A tryptophan on one of the target's helices offered a broad aromatic surface, beside a loop whose backbone was open to hydrogen bonding. The target was a short-chain dehydrogenase from Pseudomonadota, and its partner was a helical minibinder of 93 residues. Every structure here was predicted and every binding outcome inferred from those predictions; nothing was measured.

Target sequence: MKLEPGQRAYVTGAGSGIGRALCLRLARRGVAVAACDIRAEAAEETAGLVMADGGTARSYALDVSDADAVMETADRIEAEMGEVSLVFNNAGVAMHGVKIHQLTMAEWDWVIGVNLYGVIHGIRAWVPRLVERGRPAHVINTASLAGFQVNPDFLTGAYSMTKYAVVALSETLELELKEHPIGISVVCPAAVASGIHLSGRARPERLGGPAEREANHFLGDLVKDGQTPDEIAGKVLAAVEEGRMFVFTHPETKAWLERRFTRVLGAYEPPLVAPEEERSDAG

Starting binder: GFEEYLNRLNEAFEKVLEESSEEANSEFFEAFQELEEEYGDNEDVELAAMYMAGTVMNAMDFGRYGGDDEEFIEELKEHYAEALAVLIEYMES

Predicted starting complex, target first:
């Protein structure tokens, strides 16, 4: 979908990180931005930065885990700004460092509520409108590389589960909406300039050394040379314009996916054969 | 030494729970990186420190999400303490 002046975008998690960077870059293209974040002041700051740069934005305090709040905010955005054609379901929270069987139900409800239901609520609020209108649109869901693999050394299990689900939702949307002028993208970043190191070469030999331990280097580059949120946002918007479904912003992670799928595909060999059953004899 | 790093990590974690500030987060991960550089060749130390760092990231997002549920905060502390116990055991060996 070509980004053009006069379009409007819904962006969740807009108060920081990739979400803020998306808002700034969209506005420079003439796209008006509804900057949504659970922290009102963070959303306001992003809208202020957009307007100081000459763009158009409004801020909305929004907890994406609340289905009614997402629907009401969608109504408000369209009443105040006009029809939205770009939907960025980007809000997310970490759930790392805890084994799956040790997570409490409160921890599960929180990570599922934000990372999974937050995307579901955005789909429920926006996709019916986009389908009915029949005009070009794009839905962009922020997953993660953790949507394709789990890292047992950092215990990403619950986080990965939610991001796997977002990848599956995005694939389903692409297939179901193929007859509509609605593009779908799922964004799969690795460590965003949060300081997470993914290269063994940057680690001293004392701390693990070579690259084959990429998982163990997850937090080693906190000081960093990782991509900035602005660089990630630029790649995301380029992918939206190119109509890409899978958006891998960290090309160095291709080898990780190759190992993951090699393991999965290896399960075909040897083929499973059902054992013959012994016949029951009366004699 | 090792005890100094643990004191810095624990102080920063408490600040993260109280204020979820970028400064507190940076203090934690600076101490974490220094610990990893000096003692990270021990696999148990490396993994325990990584689990503590994951819990700090959870706490930062919970605080930025506007969370103040005391029970949830105690759960974050318990997870952190379980990983910390491994580092304390290493220090005392």
């Amino acid at each position: 979908m070509k980004l053009e002046p006069g379009q409007r975008a819904y962006v969740t998690g807009a108060g920081s990180g990739i979400g803020r960077a998306l808002c700034l870059r969209l506005a420079r293209r003439g796209v008006a931005v509804a900057a949504c974040d659970i922290r009102a002041e963070a959303a306001e700051e992003t809208a202020g930065l957009v307007m100081a740069d000459g763009g158009t934005a409004r801020s909305y305090a929004l907890d994406v885990s609340d289905a009614d709040a997402v629907m009401e905010t969608a109504d408000r955005i369209e009443a105040e700004m006009g029809e939205v054609s770009l939907v960025f379901n980007n809000a997310g929270v970490a759930m790392h460092g805890v084994k799956i069987h040790q997570l409490t139900m409160a921890e599960w409800d929180w990570v599922i509520g934000v990372n999974l239901y937050g995307v579901i609520h955005g789909i429920r609020a926006w996709v019916p409108r986009l389908v009915e209108r029949g005009r070009p649109a794009h839905v962009i869901n922020t997953a993660s590389l953790a949507g394709f693999q789990v890292n047992p050394d950092f215990l990403t299990g619950a986080y990965s589960m939610t991001k796997y689900a977002v990848v599956a939702l995005s694939e389903t949307l692409e297939l179901e909406l193929k007859e509509h002028p609605i593009g779908i993208s799922v964004v799969c970043p690795a460590a965003v300039a949060s300081g997470i190191h993914l290269s063994g070469r940057a680690r001293p030999e004392r701390l693990g050394g070579p690259a084959e331990r990429e998982a163990n280097h997850f937090l080693g580059d906190l000081v960093k040379d990782g991509q900035t949120p602005d660089e990630i946002a630029g790649k995301v918007l380029a992918a939206v314009e190119e109509g890409r479904m899978f958006v891998f912003t960290h090309p160095e992670t291709k080898a990780w996916l190759e190992r993951r799928f090699t393991r999965v595909l290896g399960a075909y060999e040897p083929p499973l054969v059902a054992p013959e059953e012994e016949r029951s004899d009366a004699g | 030494g090792f005890e100094e790093y643990l004191n810095r990590l624990n102080e920063a974690f408490e600040k993260v729970l109280e204020e979820s500030s970028e400064e507190a987060n940076s203090e934690f991960f600076e101490a974490f990186q220094e610990l990893e550089e000096e003692y990270g060749d021990n696999e148990d130390v490396e993994l325990a420190a990584m689990y503590m760092a994951g819990t700090v990231m959870n706490a930062m997002d919970f605080g930025r999400y506007g969370g103040d549920d005391e029970e949830f905060i105690e759960e974050l502390k318990e997870h952190y303490a379980e990983a910390l116990a491994v580092l304390i055991e290493y220090m005392e060996s």

The first trial put glutamate in place of the binder's Asn58, which reached from helix 3 to touch target Met95 and hydrogen-bond to the backbone of Met95 and His96. Predicted affinity fell sharply. No reliable pose emerged. An amide can both donate and accept hydrogen bonds, so the longer glutamate, which only accepts, probably could not satisfy that loop.

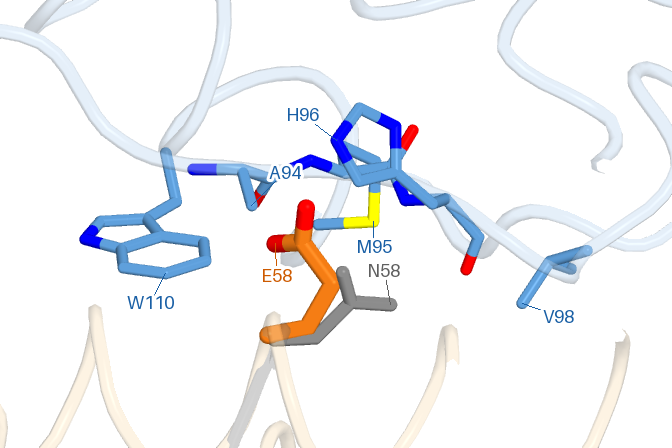
Glutamate (orange) in place of Asn58 (gray), laid onto the earlier pose, with target residues including Met95 and His96 in blue. Dashes in these pictures mark polar contacts in a single prediction; some don't hold up in repeat predictions, and the text doesn't count them.

The second trial put phenylalanine in place of Tyr51, a helix 3 residue resting against target Leu155. With this swap, the binder was expected to bind far worse. Its placement became uncertain. Only a hydroxyl had been removed, which suggested that the position needed a polar group on its ring.

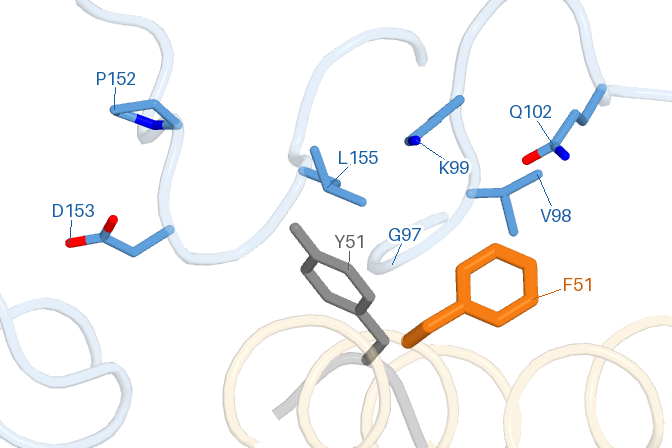
Phenylalanine in place of Tyr51, near target Gly97, Asp153 and Leu155.

The third trial combined glycine in place of Ala12, on helix 1 with no stable target contact, and alanine in place of Gly54, where helix 3 grazed target His96, Gly97 and Phe154. Introduced together, they produced a loss in predicted binding. The variant had no dependable pose. Glycine may have loosened helix 1, or the new methyl may have crowded the interface; the trial could not separate these effects.

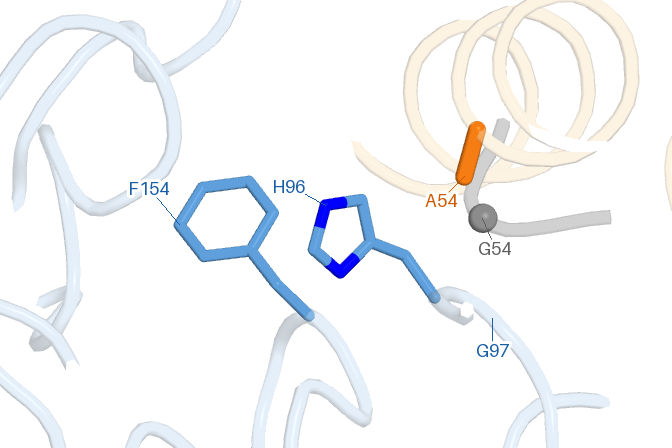
Alanine in place of Gly54, beside target His96, Gly97 and Phe154.

Next came tyrosine in place of Phe72, on helix 4, whose ring lay against target Ala106, Glu107 and Trp110. This variant was predicted to bind much less strongly. It could not be placed with confidence, perhaps because the added hydroxyl lacked room or a polar partner.

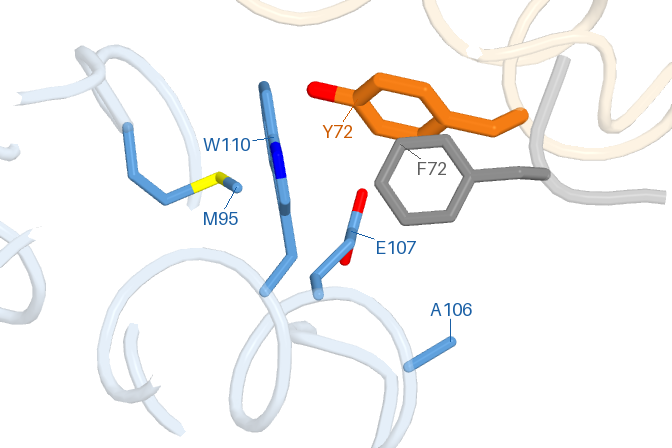
Tyrosine in place of Phe72, with target Met95, Ala106, Glu107 and Trp110.

The fifth trial put isoleucine in place of Tyr65, which extended from helix 3 to target Ile38, Val93 and Val114. Computed affinity dropped steeply, leaving the starting binder as the best design so far. No convincing pose was found. The shorter, branched side chain presumably could not span the patch that the ring had covered.

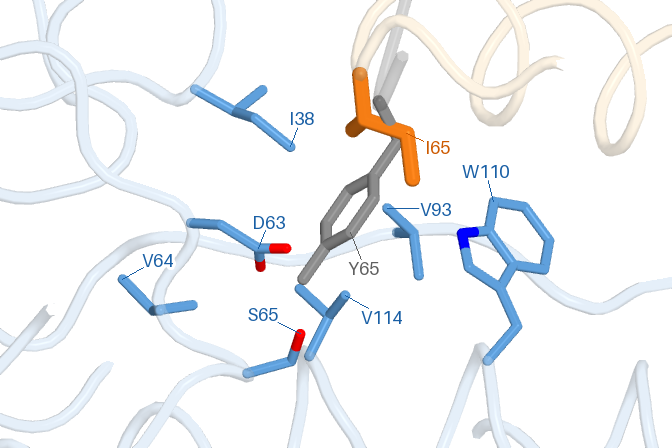
Isoleucine in place of Tyr65, among target Ile38, Asp63, Val93 and Val114.

The sixth trial put histidine in place of Tyr51, the neighbour of target Leu155. With this swap, the binder was expected to bind better, and it became the best design so far. Histidine kept the Leu155 contact, touched target Gly97 and hydrogen-bonded to the backbone of Asp153. The pose shifted, and binder Glu46 gained a salt bridge to target Arg213. Taken with the phenylalanine result, this suggested a preference for a ring able to form hydrogen bonds.

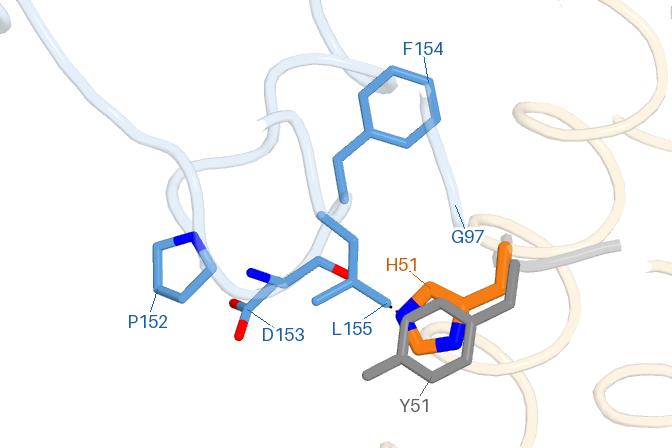
Histidine in place of Tyr51, with target Gly97, Asp153, Phe154 and Leu155.

The seventh trial put methionine in place of Glu36, a helix 2 residue without a consistent target contact. Introduced into the best design so far, it produced essentially no change in predicted binding and was not kept. The pose moved, but methionine also found no partner, which probably explained the indifference.

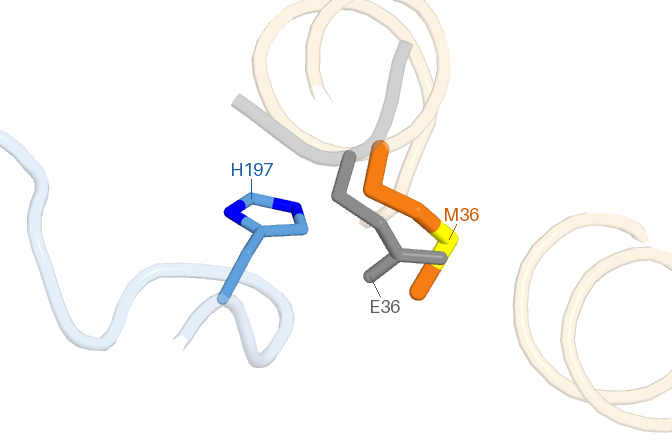
Methionine in place of Glu36, near target His197.

The eighth trial put tyrosine in place of Leu47, on helix 3 against target Asp153. The variant was predicted to bind far less strongly. Its position on the target was unresolved; the larger ring may have been too bulky beside that loop.

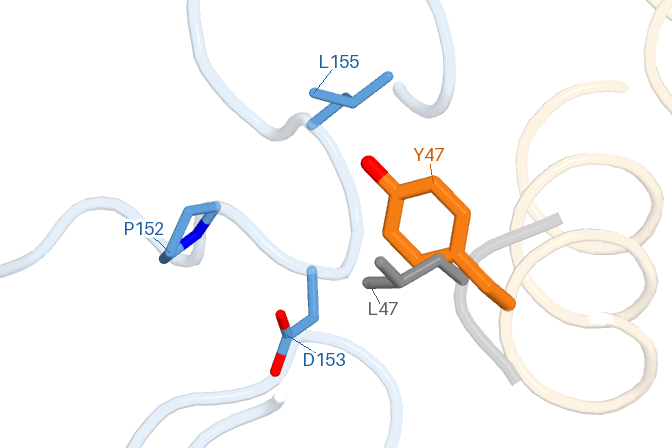
Tyrosine in place of Leu47, beside target Pro152, Asp153 and Leu155.

The ninth trial paired aspartate in place of the binder's Tyr39, on helix 2, with tryptophan in place of Asp41, in the following loop. Neither original residue touched the target steadily. Predicted affinity went down by a wide margin. No trustworthy pose remained, and lost contacts could not explain the result. Either swap might have disturbed the binder's own fold.

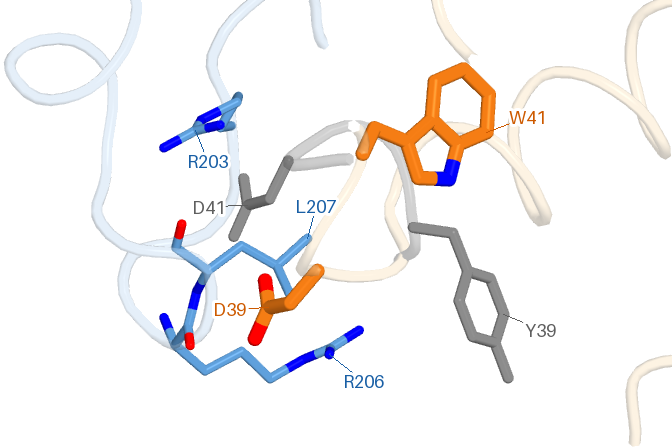
Aspartate in place of Tyr39 and tryptophan in place of Asp41, laid onto the earlier pose near target Arg203, Arg206 and Leu207.

The tenth trial put valine in place of Arg64, on helix 3, whose positive charge lay close to that of target Arg39. With this swap, the binder was expected to bind much worse. Valine touched Arg39, but the pose shifted, binder Glu46 lost its salt bridge, and binder Met50 parted from target Asp153. These losses, perhaps with valine's poor fit to a helix, apparently outweighed any relief of repulsion.

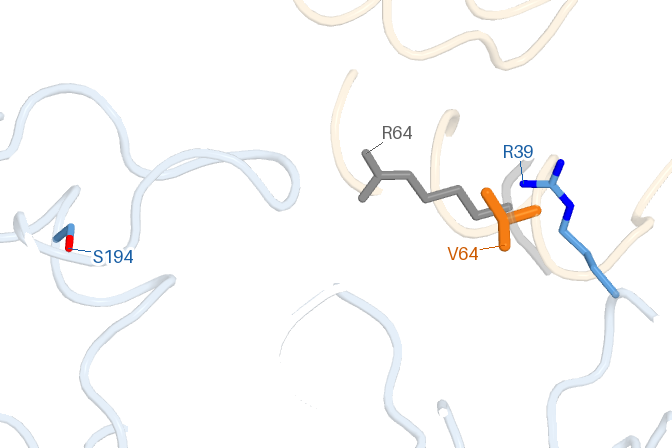
Valine in place of Arg64, with target Arg39 and Ser194.

The eleventh trial put serine in place of Glu75, on helix 4. The glutamate touched and hydrogen-bonded to target Thr104 and sat near the like charge of target Glu107. Introduced into the best design so far, serine produced a gain in predicted binding and was carried forward. In an adjusted pose it hydrogen-bonded to Glu107, so a repulsion had probably become an attraction.

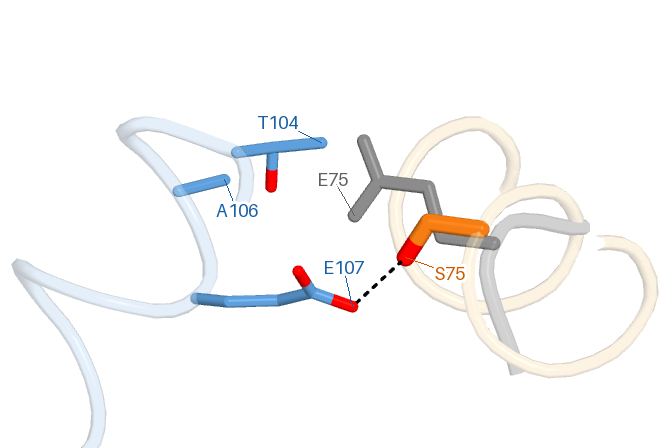
Serine in place of Glu75, with target Thr104, Ala106 and Glu107.

The twelfth trial again put methionine in place of Glu36, which now rested against target Leu198. The variant was predicted to bind about as strongly and was set aside. Methionine made no lasting contact, and as the pose moved, binder Tyr65 lost its packing against target Asp63. Neither lost contact seemed decisive.

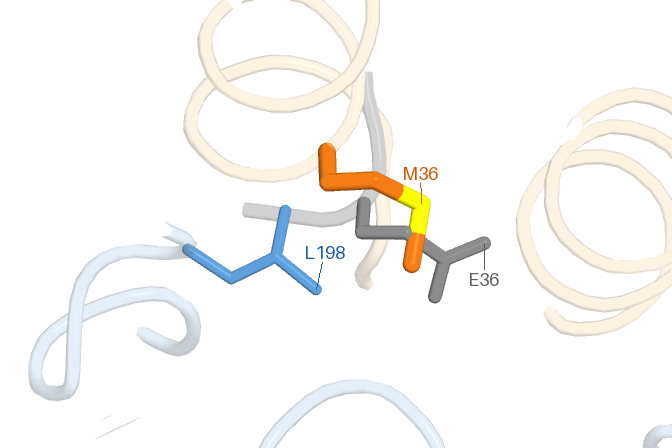
Methionine in place of Glu36, near target Leu198.

The thirteenth trial put tyrosine in place of Phe62, on helix 3 against target Trp110. Computed affinity rose, and the swap was kept. The ring still lay against Trp110, while a shift in pose separated binder His51 from target Gly97. The contacts offered no clear reason for the gain.

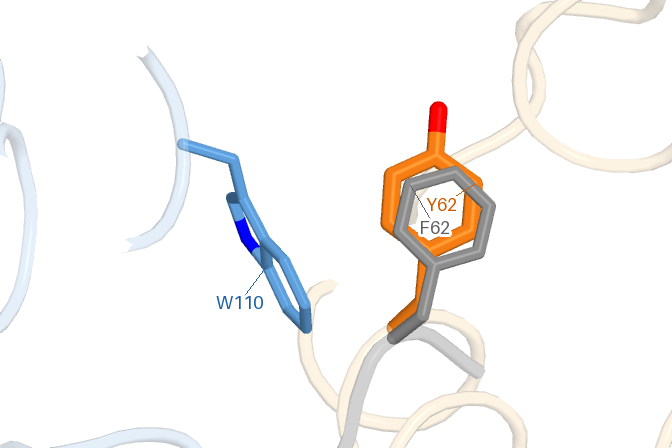
Tyrosine in place of Phe62, beside target Trp110.

The fourteenth trial combined methionine in place of Asn25 with glutamine in place of Glu36. Both sat on helix 2, and neither then had a stable target contact. With these swaps, the binder was expected to bind better, and both were retained. Neither new side chain engaged the target steadily; the pose shifted, and binder His51 lost contact with target Phe154. The gain was unexplained and could not be assigned to either swap alone.

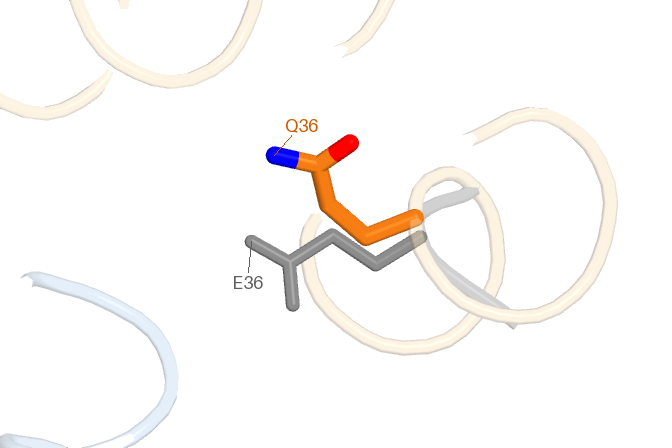
Glutamine in place of Glu36, with the old binder laid onto the new pose and no target residue close enough to draw.

This variant was the best overall, carrying Met25, Gln36, His51, Tyr62 and Ser75. It was predicted to bind far better than the starting binder, and its interface was modelled with confidence.

Final binder: GFEEYLNRLNEAFEKVLEESSEEAMSEFFEAFQELQEEYGDNEDVELAAMHMAGTVMNAMDYGRYGGDDEEFIESLKEHYAEALAVLIEYMES

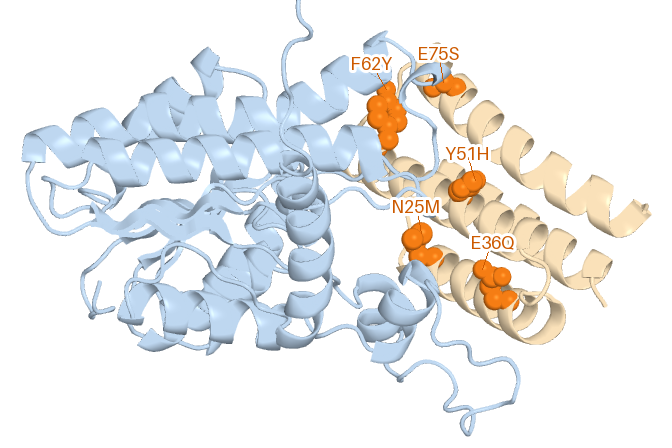
The final complex, with the target pale blue, the binder pale orange and the side chains that differ from the start as orange spheres.

The predictions favored a binder that gathered aromatic rings around target Trp110. Binder position 62 did better with tyrosine, whereas position 72 did far better with phenylalanine. Position 65 suited a long, polar-tipped ring: in the final model its tyrosine touched target Ile38, Trp110 and Val114 and hydrogen-bonded to target Asp63 and Ser65.

The target's loops favored compact polar side chains that could bond to backbone, with binder Asn58 meeting Met95 and His96, Asp61 meeting Ala94, and His51 meeting Asp153. Target Glu107 took hydrogen bonds from binder Ser75 and His79. Nonpolar binder residues completed the surface, with Leu47, Met50 and Met57 against the loops and Phe29 and Phe32 against target Val223 and Leu219.

The predictions argued against glutamate at binder positions 58 and 75, a wholly nonpolar ring at 51, a bulky ring at 47, and short branched side chains at 64 and 65, even where, as at 64, the swap removed a like charge.